# Side-chain swaps in a minibinder against a bacterial mobilisation protein

The target was a bacterial mobilisation domain-containing protein from Arcobacteraceae.

Target sequence: MSKDKYLRRHFYMDEDSLKSLSKLEKKYKKTGSMIVRNLLNKRASLKTLKFLEKQIQTNKKTQLLVSRLPNNINQIAHNLNEGAHNFDEYKFYEITEEFKDEVKELIFELRYNTRLLEEII

Starting binder sequence: SRLLEKARKIADYALEQADKHGPDDGKSKAVIKAAQKLRDFIDEIEKELEEDDDDDDDDDMTPEQLIKLMQAVLAVLGLLVGLA

The two are predicted to dock like this:
């Protein structure tokens, strides 16, 4: 296995590009050569980062919409209490409570995943 | 998914109550339609999750599916209370 891992080329870079490269080296604790390779190989990665940002915004919108659900269920259940005598009220509350618990768990997971995605970007 | 399981329980309960109330009643018909739509949507989601099974038990719904599921459940619950 004697092939060189990396091939060598020389480039001239302007002052702004070198400044940007130095910032990236410090932020990610990687060599300039490694940064340049990652950027060139990650043209698809920039597209991926845009999808991740879209996913973060979608998760936040979903979390807001879903967060209102437990209260909406409670309001519906309140209307039942005012006149439901032919209902199995115990089973109604049991199944709705079970569903509310899963929704609350989902909200927690959405919040947690959104935070993780934000730390990656 | 546990969320889909609980949503199916709500749909099944609604169908039972509509049948008990009188399936030919207009309110019962509305409940039956909404509950059946919810069940069909759950089945569709479960089928898509199984077909997208390439490496794990990742049963994540898309955000769009999740919102539509929640709206369908709320519709069933709201109509169900109208039977009371």

All structures and binding effects described here were predicted by computation rather than measured.

## Trial 1

The binder's Leu80 was changed to Glu. In silico, affinity fell far below that of the template (the best design so far, here the starting one). Leu80, in helix 3, had rested against target Phe87, whereas the variant could not be placed reliably on the target. A carboxylate was probably costly to shield from water beside that aromatic ring.

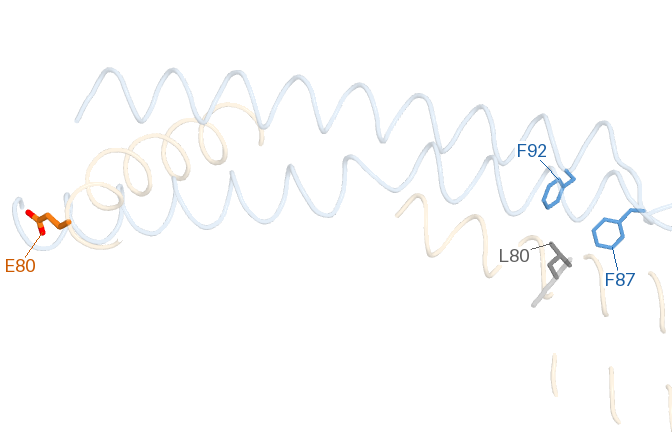
Leu80 to Glu near target Phe87 and Phe92, laid onto the earlier design's pose, with the old side chain gray, the new one orange and target residues blue. These views use one predicted model apiece and draw its polar contacts as dashes; the text goes by what most predictions agree on, which may be fewer bonds.

## Trial 2

With binder swaps Lys9 to Met, Met70 to Tyr and Gly78 to Ile, expected binding was much weaker than the template's. Lys9 had formed a salt bridge with target Glu98, Met70 had nestled among target Val66, Leu69, Phe99 and Val103, and Gly78 had grazed target Ile76. No dependable binding arrangement emerged. A rigid ring may have fitted poorly where flexible methionine had lain, although no swap was tested alone.

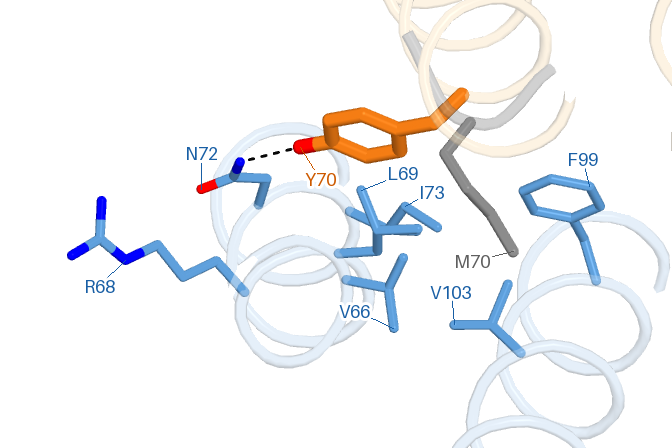
Met70 to Tyr, with target Val66, Leu69, Phe99 and Val103.

## Trial 3

When the binder took on Lys6 to Ile, Leu77 to Lys and Ala84 to Ser, its predicted engagement was severely impaired. Lys6 had paired with target Glu98 and lain against Phe99, while binder Ala84 had touched the target's own Ala84. Leu77 had sat among target Ile73, Ile76, Phe92 and Thr96. The variant's placement was uncertain, but a charge in that largely nonpolar pocket was a plausible cause.

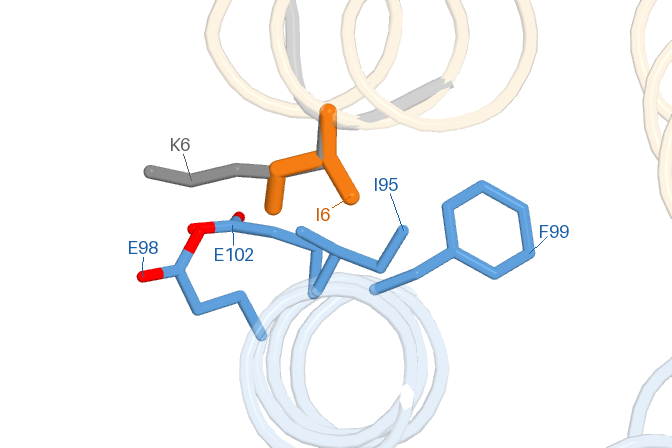
Lys6 to Ile near target Glu98 and Phe99, laid onto the earlier design's pose.

## Trial 4

Putting Leu66 to Ile and Ile67 to Gln into the binder raised its predicted affinity. Ile66 retained leucine's contact with target Leu106 and also reached Thr62. Gln67 lay against target Leu65, as isoleucine had. The branch near Ile66's backbone may have filled this part of the surface better, though the pair's contributions could not be separated. Both swaps entered the template.

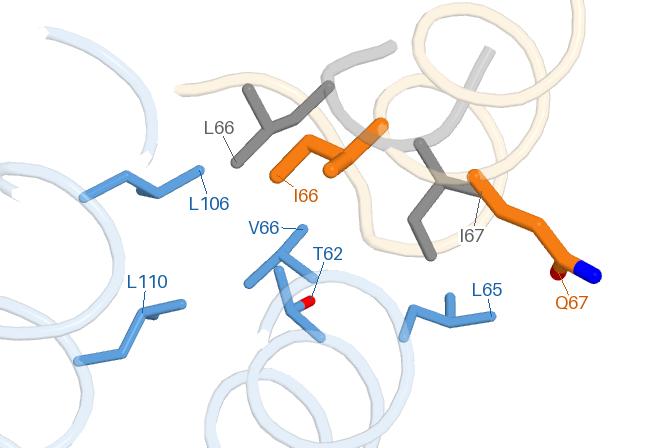
Leu66 to Ile and Ile67 to Gln, with target Thr62, Leu65 and Leu106.

## Trial 5

The binder changes Asp56 to Gly, Gly78 to Glu and Leu80 to Ala together helped modelled binding. Loop position 56 had no lasting target contact in either form. Glu78 supplied a side chain to lean on target Ile76, which glycine had only brushed. Ala80 stayed marginally in touch with target Phe87, and binder Val81 gained target Phe92. Position 80 thus tolerated a small residue, suggesting that glutamate's charge had been the problem in trial 1. All three swaps were kept.

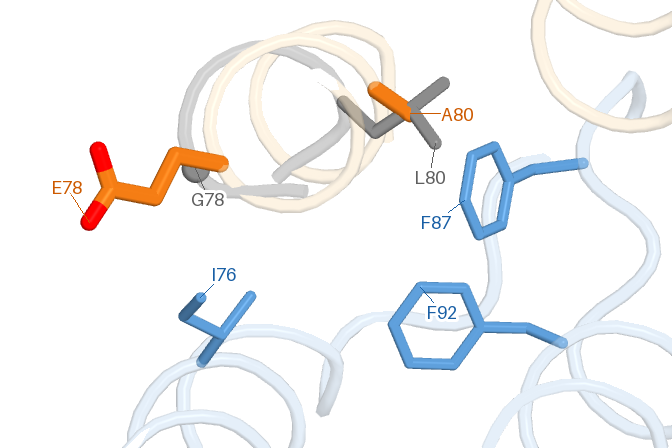
Leu80 to Ala and Gly78 to Glu, with target Ile76, Phe87 and Phe92.

## Trial 6

The predicted effect of binder swaps Lys9 to Ala and Tyr13 to Ile was a reduction in binding. In helix 1, Ala9 touched target Ile95 but gave up the salt bridge to Glu98. Ile13 still met target Lys91, Phe92 and Ile95, but lost tyrosine's contact with Phe87 and its hydrogen bond to the Asp88 backbone. Several helix 3 contacts also lapsed. Isoleucine was perhaps too short to replace a ring, and the template was retained.

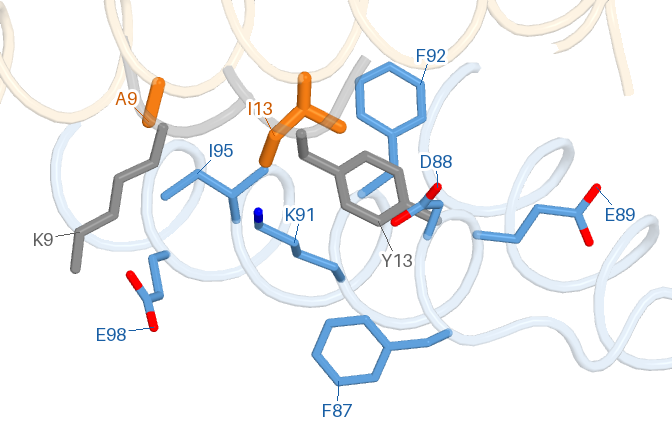
Tyr13 to Ile and Lys9 to Ala, with target Phe87, Asp88, Ile95 and Glu98.

## Trial 7

The binder next received Arg2 to Asp, Leu3 to Phe and Leu83 to Pro. Its computed affinity declined sharply. Asp2 replaced a salt bridge to target Glu102 with a likely repulsion between negative charges. Phe3 extended leucine's contacts from target Phe99 and Glu102 to Val103 and Leu106. Pro83 lost a faint contact with target Phe87 and may have disturbed the end of helix 3. Binder Lys6 also lost its salt bridge, so the wider reach of Phe3 came with several liabilities.

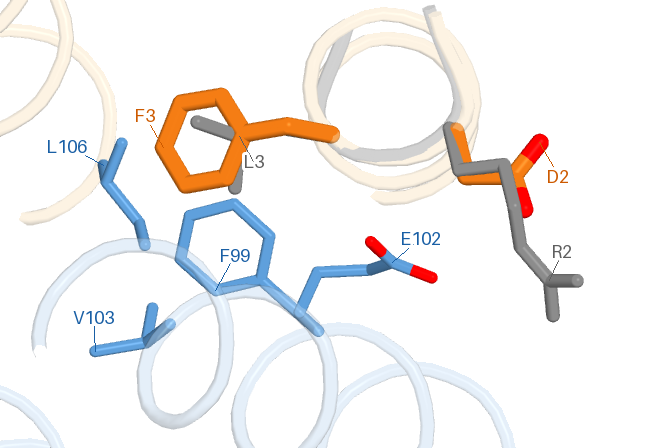
Leu3 to Phe and Arg2 to Asp near target Phe99, Glu102, Val103 and Leu106, with the old binder laid onto the new pose.

## Trial 8

For the binder carrying Gln17 to Tyr, Pro63 to Phe and Ile66 to Phe, expected binding was far weaker than the template's. Tyr17 lost glutamine's contact with target Phe87. Phe63 met target Thr62 in place of Thr58, while Phe66 kept Thr62 and Leu106. Neighbouring rings may have crowded the start of helix 3, but these modest contact changes did not explain so large a drop.

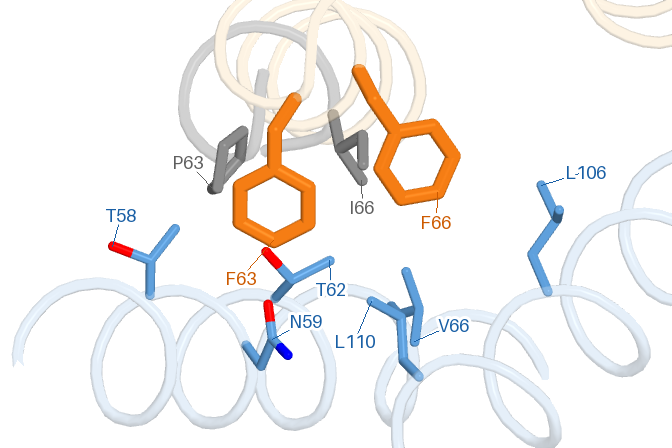
Ile66 to Phe and Pro63 to Phe, with target Thr58, Thr62 and Leu106.

## Trial 9

With Tyr13 to Phe as the binder's only swap, predicted engagement was enhanced. The ring still lay against target Phe87, Lys91, Phe92 and Ile95, while the hydrogen bond to the Asp88 backbone disappeared. That bond may not have repaid the cost of removing water from tyrosine's hydroxyl in a mostly hydrophobic site. Phe13 was carried forward.

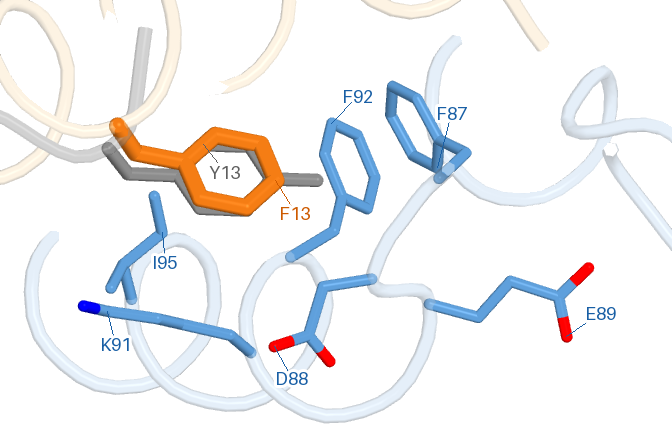
Tyr13 to Phe, with target Phe87, Asp88, Lys91, Phe92 and Ile95.

## Trial 10

When Arg2 to Lys and Lys9 to Tyr were put into the binder, modelled affinity held about steady. Lys2 touched target Glu102 without arginine's salt bridge. Tyr9 only skimmed target Ile95 and Glu98, forfeiting lysine's salt bridge to the latter. Both ion pairs appeared dispensable, perhaps because water competed for them. The template was unchanged.

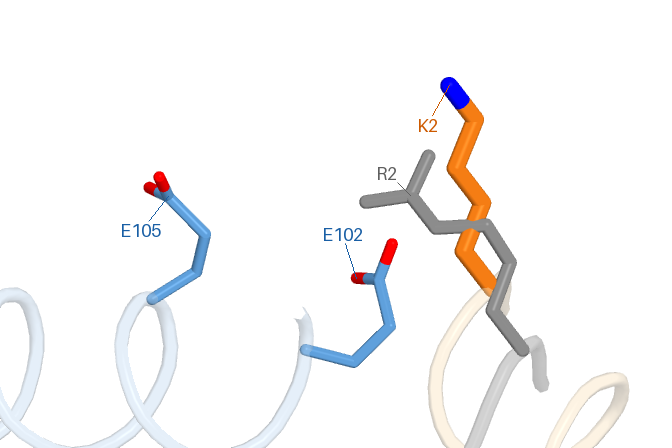
Arg2 to Lys, with target Glu102 and Glu105.

## Trial 11

The binder changes Gln17 to Arg and Pro63 to Val hurt predicted binding. Arg17 stayed against target Phe87 but lost the hydrogen bond that glutamine made to the Asp88 backbone in this template. Val63 only grazed target Thr58 and Thr62, whereas proline had sat firmly on Thr58. Proline suits the first turn of a helix, so both shape and hydrogen bonding may have suffered. Neither swap was kept.

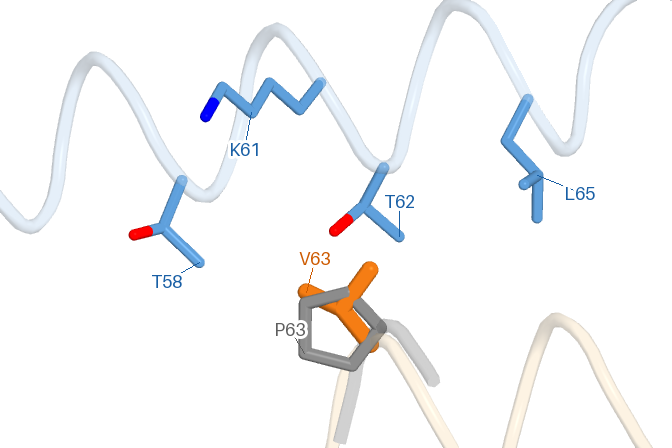
Pro63 to Val, with target Thr58 and Thr62.

## Trial 12

The computed effect of changing binder Glu51 to Ala was essentially neutral. Neither side chain made a persistent target contact from this position in helix 2, consistent with the outcome. The template kept Glu51.

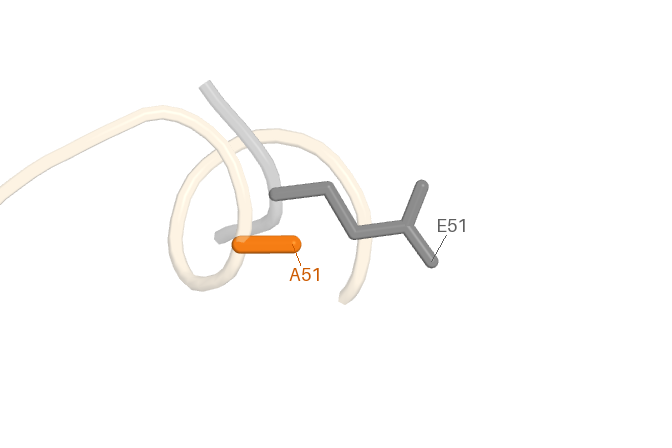
Glu51 to Ala, with no target residue near enough to be drawn.

## Trial 13

The binder swaps were Arg2 to Pro, Ile66 to Lys and Leu83 to Val. In silico, affinity was on par with the template's. Pro2 touched target Glu102 without a salt bridge, Val83 lost a slight contact with target Phe87, and binder Lys6 no longer paired with target Glu98. Lys66 preserved the contacts with target Thr62 and Leu106, possibly using its methylene groups while its charge remained in water. The swaps were not adopted.

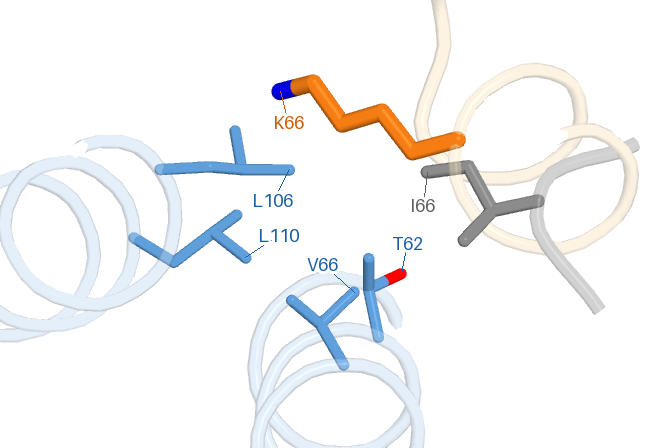
Ile66 to Lys, with target Thr62 and Leu106.

## Trial 14

With binder Leu77 changed to Tyr, expected binding was weaker than the template's. Tyrosine kept leucine's neighbours, target Ile73, Ile76, Phe92 and Thr96, and added a hydrogen bond to Thr96. However, binder Ile10 lost target Ile95, and binder Gln17 lost its bond to the target's Asp88 backbone. The larger residue may have gained a local bond by nudging helix 1 out of place. Leu77 stayed.

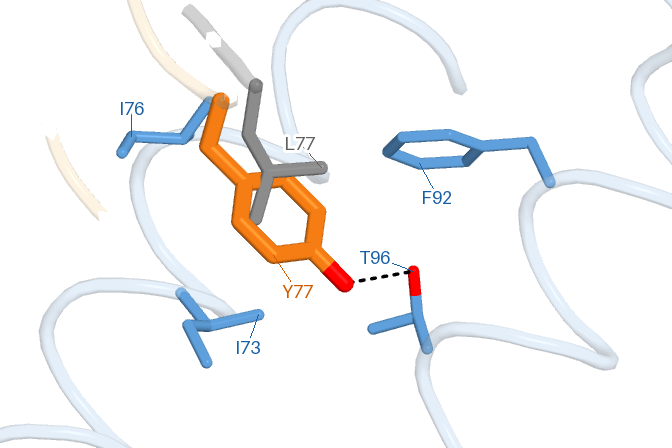
Leu77 to Tyr, with target Ile73, Ile76, Phe92 and Thr96.

## Trial 15

When the binder took on Ala7 to Thr, Val81 to Ala and Leu83 to Tyr, its predicted engagement improved. Thr7 had less contact with target Phe99 than alanine had. Ala81 only brushed target Ile76, Leu80 and Phe87, giving up valine's closer fit against Ile76, Asn79, Leu80 and Phe92. Tyr83 settled against target Phe87, which leucine had scarcely reached.

Elsewhere, binder His21 gained hydrogen bonds to the target backbone at His85 and Asn86, although binder Gln17 lost its bond to Asp88. Shifting bulk from position 81 to 83 may have seated this target loop better. No swap could be credited individually, and all three joined the template.

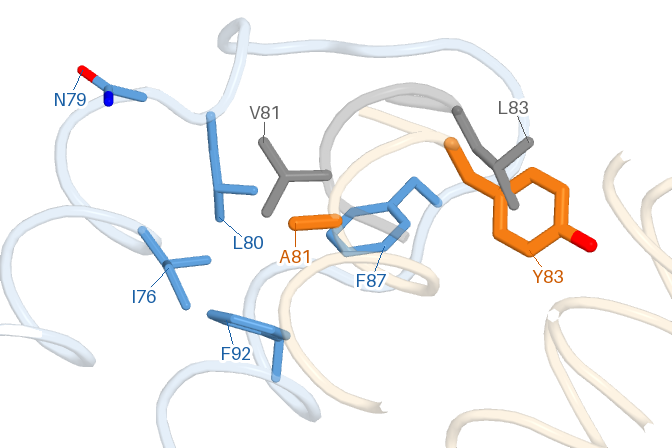
Val81 to Ala and Leu83 to Tyr, with target Ile76, Leu80, Phe87 and Phe92.

## Trial 16

Putting Gln17 to Lys and Leu77 to Tyr into the binder lowered modelled affinity greatly. Lys17 left target Phe87 and only grazed target Leu80. Tyr77 again bonded to target Thr96, and binder Ile10 again lost target Ile95. Binder Lys20 gained a salt bridge to target Asp88, but binder Phe13 lost Phe87 and His21 lost its bond to His85. Lys17 may have compounded the displacement inferred in trial 14.

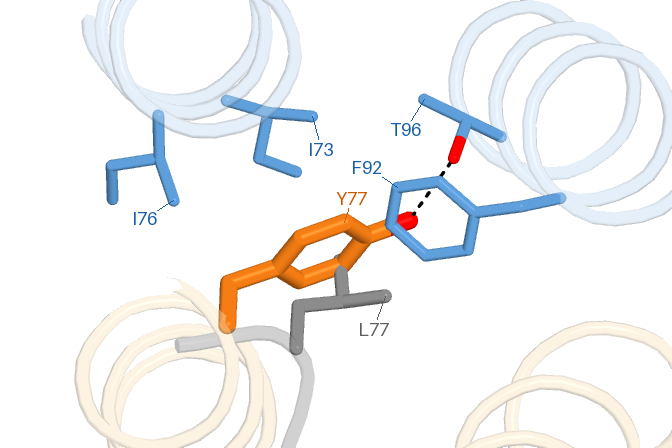
Leu77 to Tyr, with target Ile73, Ile76, Phe92 and Thr96.

## Trial 17

The binder changes Ile10 to Leu, Gln17 to Phe and Ile66 to Phe badly hurt predicted binding. Leu10 kept target Ile95 but lost Phe99. Phe17 added target Leu80 and Ala84 to its Phe87 contact, and Phe66 added target Val66. Meanwhile, binder His21 parted from target Asn86 and binder Pro63 from target Thr58. The rings may have made their new contacts at the expense of the overall fit.

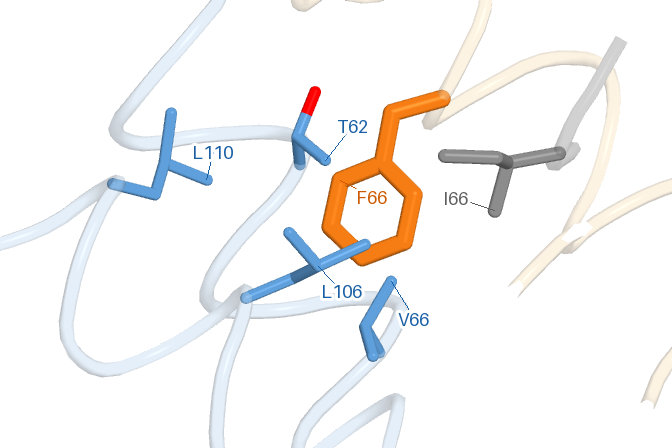
Ile66 to Phe, with target Thr62, Val66 and Leu106.

## Trial 18

The computed effect of binder swaps Phe13 to Met, Pro63 to Arg and Leu74 to Ile was a large reduction in binding. Met13 kept target Phe92 and Ile95 but lost Phe87 and Lys91. Ile74 kept target Leu69 but lost Asn72. Arg63 reached target Leu110 and hydrogen-bonded to Asn59, yet binder His21 lost its bonds to the target loop. As in trial 6, removing the ring at position 13 may have loosened helix 1.

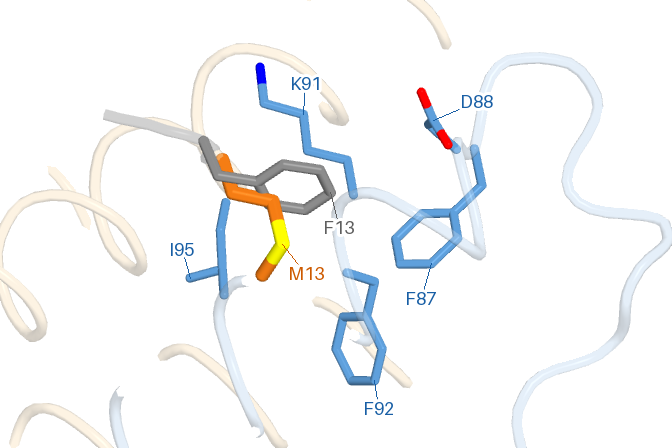
Phe13 to Met, with target Phe87, Lys91, Phe92 and Ile95.

## The resulting design

The best design was the template from trial 15, combining the swaps of trials 4, 5, 9 and 15. It was predicted to bind far better than the starting design, with a confidently modelled interface.

Final binder sequence: SRLLEKTRKIADFALEQADKHGPDDGKSKAVIKAAQKLRDFIDEIEKELEEDDDDGDDDDMTPEQIQKLMQAVLAVLELAAGYA

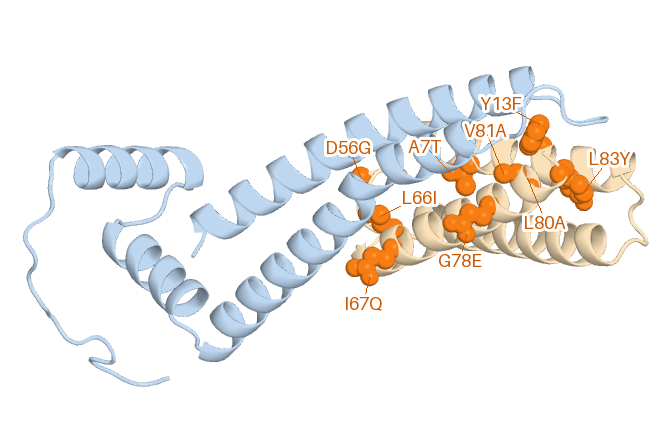
The whole final complex, with the target pale blue, the binder pale orange and side chains differing from the start as orange spheres.

## What the predictions favor

The predictions favored a largely nonpolar face built from binder helices 1 and 3. Phe at position 13, against target Phe87, Lys91, Phe92 and Ile95, was the only improvement traced to a single swap. Leu77, near target Ile73, Phe92 and Thr96, was preferred to Tyr. Binder Leu3, Ile10, Met70 and Val73 surrounded target Phe99, and Leu74 covered target Leu69, although none was varied alone.

Around the target loop, the favored combination was small residues at binder positions 80 and 81, Tyr83 and Gln17 against target Phe87, and His21 bonding to the backbone. Near target Thr62, it was Pro63, Ile66 and Gln67. Every variant that replaced Gln17 or Pro63, or put Phe at 66, fared worse, though always with other swaps present. Salt bridges from binder positions 2 and 9 appeared optional.

The predictions argued against Glu at binder position 80 and, less directly, against Lys at 77, Asp at 2 and loss of the ring at 13. They also cautioned against bulkier side chains that gained a local contact while loosening the rest of the interface.